Q: How does a binder cover exposed hydrophobic side chains while also suiting the charged groups around them? That is the problem at this site on a DUF4878 domain-containing protein from Bacteroidota.

The target sequence is: MNKFVLAALLFAGLFFNSCERKLSQNDVENELKKAMTNQLYKGIGNDSSKVKYQVVSVNFFEDKGFYECEFKVHMTSNTTDTTGIMAARISKDFSRVARKY

The starting minibinder, 92 residues long, is: EKKFHGKKLKEFQKEVESNPELRKFQRKIRKIVKKILKEAKKKGKSPVDAVVDIIEVTKKQIDDFAKNYPNPEIVKQFLFQAIFDLLFKFQQ

The predicted pose of the binder on its target:
């Protein structure tokens, strides 16, 4: 079997499973929090030396093409400890996090 | 399909859209954050240091403003939303 054909079959299998199998609510929540956490650290150059992010919870609903999300985000530094709400849209494959506003 | 768990948060978001004092203060916070991010970019300051500066400048102002509301933690969470939104843009 050609390497490209094998890779295409494995890749298609991943998308096929995602399209046909509904993730549990907990699975969706975990993927959304993971995607948001990665985006937050990307925004500070992946430098966790002075600021730590924790995505505490998510409320979401499914819309066409996206999950519409509100995250509770806990941010800490040496001098501060604060919590905020962050709205975002996340693609259903969890690969893209976009600003809602 | 799942509705937002935070029913109180949805109700509060509608209230904020109709509350000019909250919207005005949120705009003030957005201006402060934009100024800090712009100066950080001009000076070559690291993104994480810019975030620390933003929190140090804005936290007390937000806390003091939120005390005037019956549910100050929800107000603070909404006001910090403006900060997080602008941080998304900073990496662009």

A: Mainly with its third and fourth helices, which lie against the target's strands and a neighboring helix. Every structure and binding effect discussed here is computed rather than measured. Each variant is compared with the reference, the best design so far.

Q: What does V48T, in the binder's third helix, do?

A: It is predicted to diminish binding. Valine sits among the target's I44, D47, K50 and V51. Threonine has a similar shape but swaps a methyl for a hydroxyl, which may be costly to bury. The variant cannot be placed reliably, so its contacts are unknown.

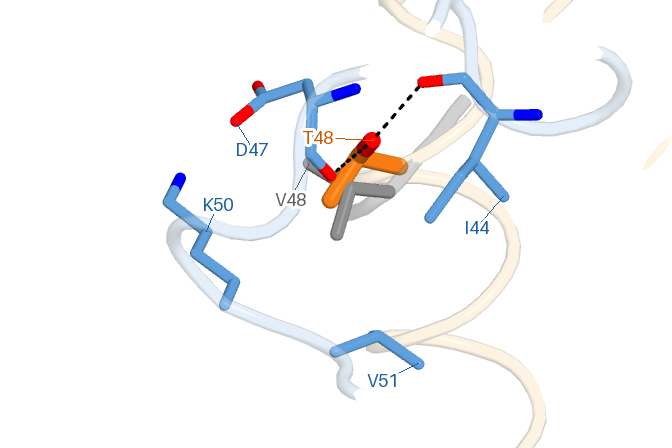
V48T is shown with the old side chain in gray, the new one in orange, and target I44, D47, K50 and V51 in blue. Throughout, dashed lines are the polar contacts of just the one model drawn; the text follows the consensus of the predictions, so the two can differ.

Q: And an aromatic ring there, V48Y?

A: This also scores below the reference. No dependable binding geometry emerges, but tyrosine may be too large for the space valine fills.

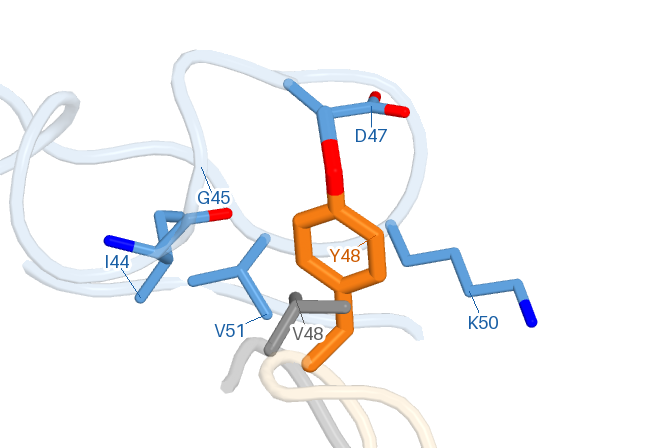
V48Y is shown with target I44, G45, D47, K50 and V51.

Q: What about V48W?

A: It ranks worse, again with an uncertain placement. Taken together, the replacements suggest that this position suits a side chain both small and nonpolar, so valine stays.

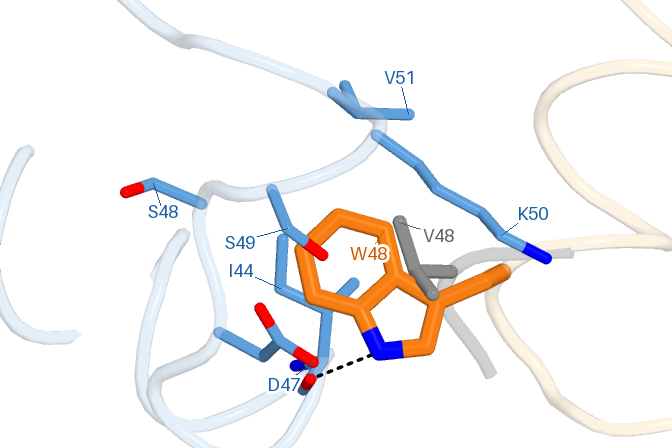
V48W appears beside target I44 and the stretch from D47 to V51.

Q: How does D49N, next door, fare?

A: It ranks about the same and is not kept. The salt bridge to target K50 becomes a hydrogen bond, so a neutral polar partner may suffice. Other contacts change too: binder D85, for example, loses its salt bridge to target R99.

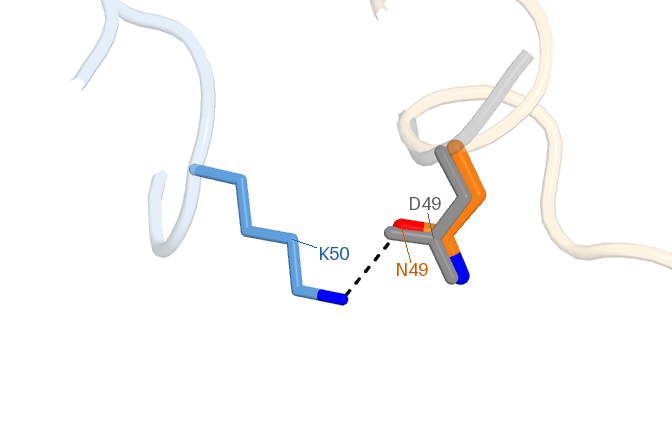
D49N is drawn with target K50.

Q: What happens with K89D, in the fourth helix?

A: It is predicted to boost binding greatly and becomes the reference. Lysine holds a positive charge near the target's positive R99, whereas aspartate forms a salt bridge with it. Turning repulsion into attraction is the likely reason, even though binder D85 gives up its own bridge to that arginine. The binder also shifts, bringing its F80, F84 and F88 against target T83, A88 and A98, respectively.

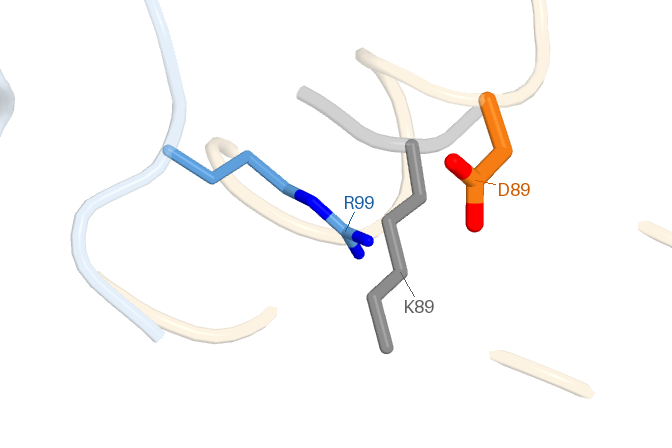
K89D is drawn with target R99.

Q: With D89 in place, what about F4Y, in the N-terminal loop?

A: The variant scores far below the reference. Phenylalanine has no consistent target contact here, and tyrosine only grazes target F60 and F61. Binder Q81 loses its packing and hydrogen bond with target A87, but the local contacts do not explain so large a drop.

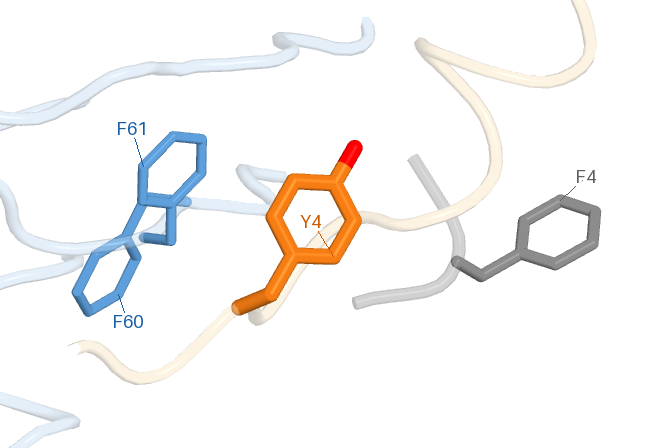
F4Y is shown near target F60 and F61, with the old binder overlaid on the new pose.

Q: And Q91L, at the end of the fourth helix?

A: It is expected to be a much weaker binder. Both side chains rest against target G43, so leucine finds no new partner, and glycine offers it little hydrophobic surface. Elsewhere, binder F84 leaves target A88 and the backbone of binder D85 loses its hydrogen bond to target R99, which may contribute.

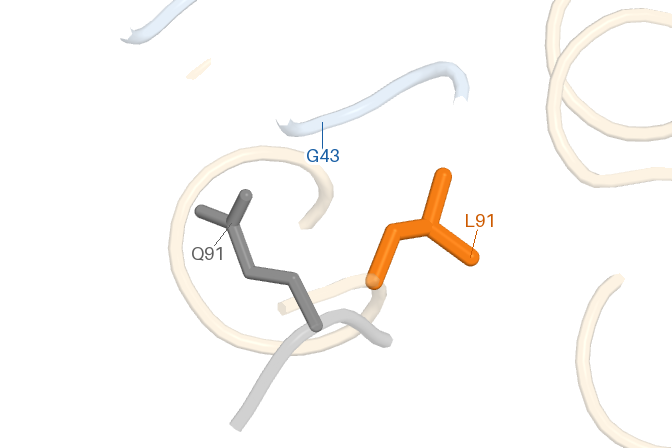
Q91L is shown by target G43, with the old binder overlaid on the new pose.

Q: What does I74T, earlier in that helix, do?

A: It is predicted to impair binding severely. Neither residue keeps contact with the target, yet binder F80 and F84 lose target M86 and A88, respectively. Isoleucine may support the binder's own fold in a way that the smaller, polar threonine cannot.

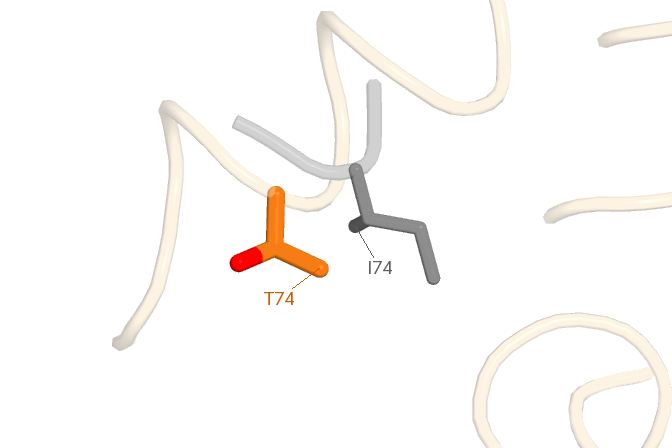
I74T is shown with the old binder overlaid on the new pose and no target residue near enough to draw.

Q: How about Q92N, at the C-terminus?

A: It ranks better and joins K89D in the reference. The amide side chain shortens by one methylene, and neither version engages the target consistently. Binder K8 gains contact with target I85, but how the replacement helps is unclear from the contacts.

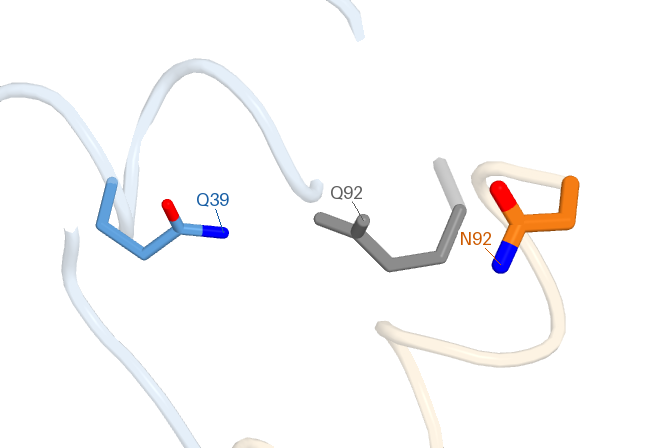
Q92N appears with target Q39.

Q: What comes of F84W, in the fourth helix?

A: It ranks far worse. Phenylalanine nestles among target M36, L40, M86, A88, V97 and R99, a largely hydrophobic pocket. Tryptophan keeps most of these, trades target A88 for Q39, and hydrogen bonds to the target's A87 backbone. Its bulk may displace other parts of the interface, since binder K76 loses its hydrogen bond to the target's T83 backbone and binder Q81 leaves target M86.

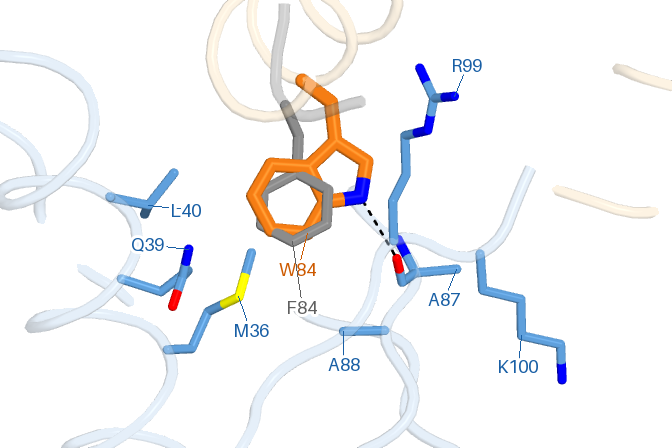
F84W is shown among target M36, Q39, L40, A87, A88, R99 and K100.

Q: And I55F, in the third helix?

A: Predicted binding is greatly diminished. Isoleucine touches target M75 and T80, and phenylalanine reaches T82 as well. Meanwhile, binder K8 and L9 lose target I85 and A87, respectively. The ring may gain its extra reach by disturbing the fit elsewhere.

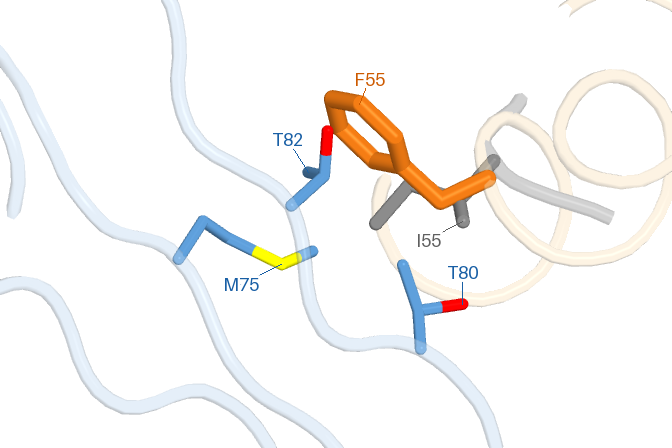
I55F is drawn with target M75, T80 and T82.

Q: What about H5K, in the N-terminal loop?

A: This scores far below the reference. Histidine lies against target F61, while lysine finds no lasting partner. A flat ring probably suits that aromatic surface better than a flexible, charged chain does. Binder F80 also loses touch with target V73.

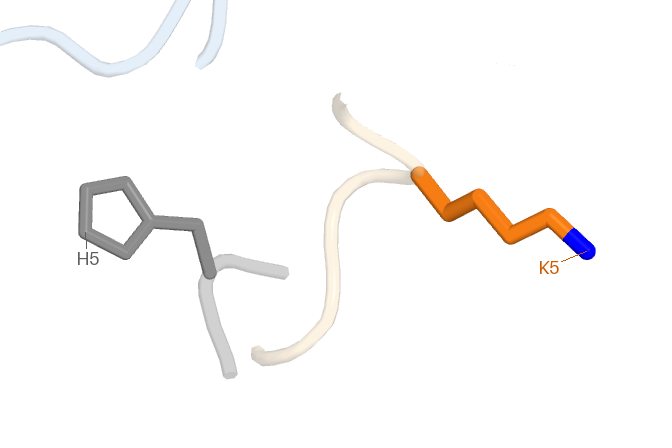
H5K is shown with the old binder overlaid on the new pose and no target residue within drawing range.

Q: How does Q91L fare now that N92 is present?

A: Again, a much weaker binder is expected. In this reference glutamine lies against target K42. Leucine meets target G43 instead, the binder shifts, and its K8 and L9 lose contacts with the target's strands. The results in both backgrounds suggest that this helix end suits polar glutamine better than leucine.

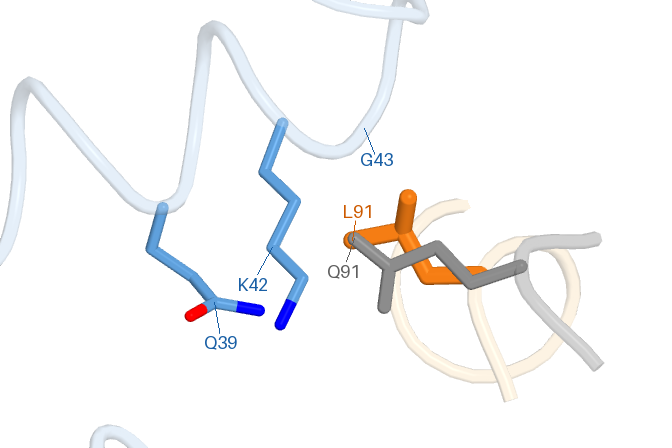
Q91L appears with target Q39, K42 and G43.

Q: What does F88W, in the fourth helix, do?

A: It is predicted to impair binding sharply. Tryptophan keeps phenylalanine's contacts with target Q39, A98 and R99 and adds V97. However, binder L9 loses its packing and backbone hydrogen bond with target E70, and binder K8 leaves target I85. Making room for the larger ring may loosen the first helix's hold.

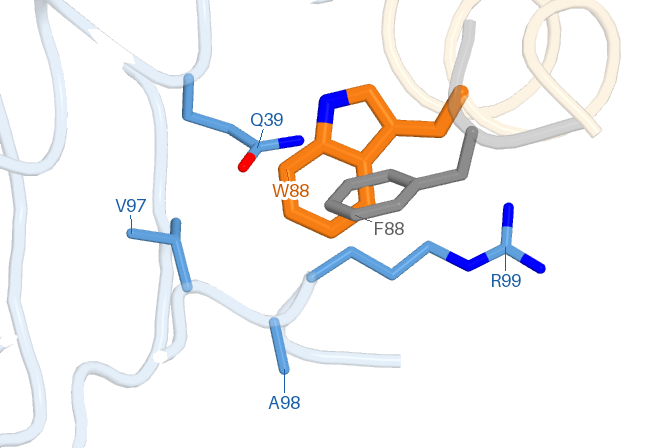
F88W is shown against target Q39, V97, A98 and R99.

Q: And K8V, in the first helix?

A: It ranks far worse. Valine touches target I85 just as lysine does, so that contact does not explain the result. Hydrogen bonds from binder L9 to target E70 and from binder K76 to target T83 disappear. Valine branches close to the backbone and is less comfortable in helices, which may unsettle this segment.

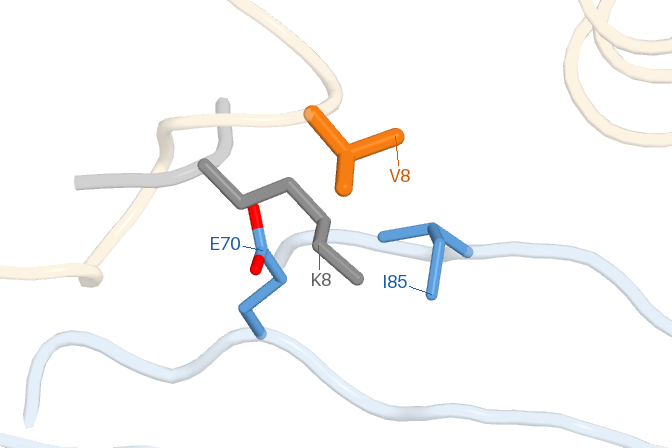
K8V is drawn with target E70 and I85.

Q: How does L87F, in the fourth helix, turn out?

A: It scores far below the reference. Leucine only brushes target G43, I44 and Y53, while phenylalanine presses against them and L40 too. Yet binder K76 and Q81 lose their hydrogen bonds to the target's backbone at T83 and A87. Filling this space may lever the helix away from that strand.

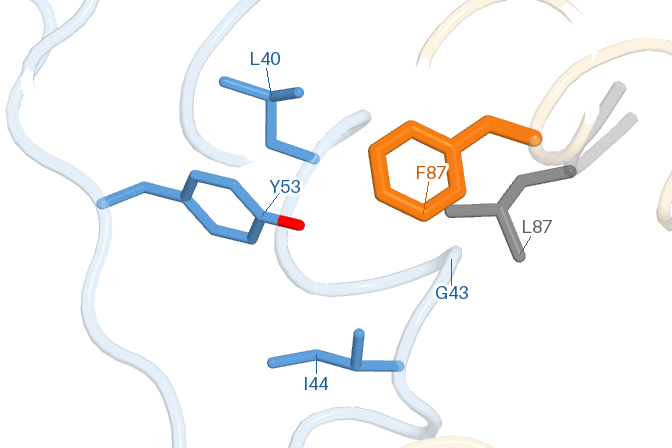
L87F is shown among target L40, G43, I44 and Y53.

Q: What about F80W, in the same helix?

A: It is predicted to diminish binding. Phenylalanine spans target V73, M75, T82, T83, G84 and M86. Tryptophan retains only M75 and T82, forming a hydrogen bond with the latter. The binder shifts, gaining contacts through its N-terminal loop, including a salt bridge from its K2 to target D63, but losing some through its first helix. The larger ring seems unable to settle where phenylalanine does.

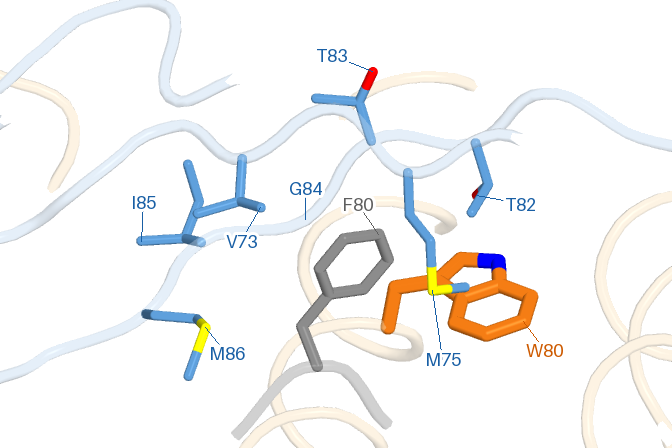
F80W appears with target V73, M75 and the strand from T82 to M86.

Q: Which design is best overall?

A: K89D+Q92N, which ranks far better than the start and has a confidently predicted interface.

Its sequence is: EKKFHGKKLKEFQKEVESNPELRKFQRKIRKIVKKILKEAKKKGKSPVDAVVDIIEVTKKQIDDFAKNYPNPEIVKQFLFQAIFDLLFDFQN

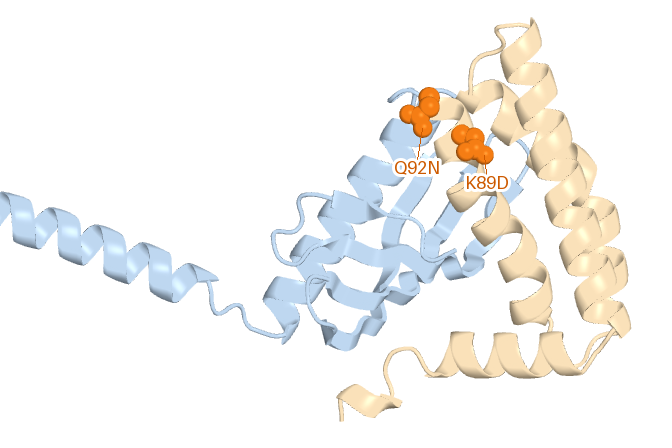
The whole final complex is shown with the target in pale blue, the binder in pale orange, and the K89D+Q92N side chains as orange spheres.

Q: So what does this target want from a binder?

A: The predictions favor a closely fitted hydrophobic center with compatible charges around it. On the binder, F80, F84 and F88 cover the target's strands and adjoining helix, small nonpolar V48 sits by target I44, and aliphatic I55 meets target M75. Aspartate at binder position 89, facing target R99, gives the largest predicted gain, while either aspartate or asparagine at 49 serves target K50.

Around that center, the favored design keeps binder H5 against target F61, the first helix against target E70 and I85, and hydrogen bonds from binder K76 and Q81 to the target's backbone. Binder F4, I74 and N92 are also preferred over the alternatives tried, despite having no stable target contact.

The predictions argue against a positive charge facing target R99 and, on the binder, against threonine at 48, lysine at 5, valine at 8 and leucine at 91. They also disfavor bulkier aromatic side chains at 48, 55, 80, 84, 87 and 88: where such a ring gains contacts locally, others are lost elsewhere in the interface.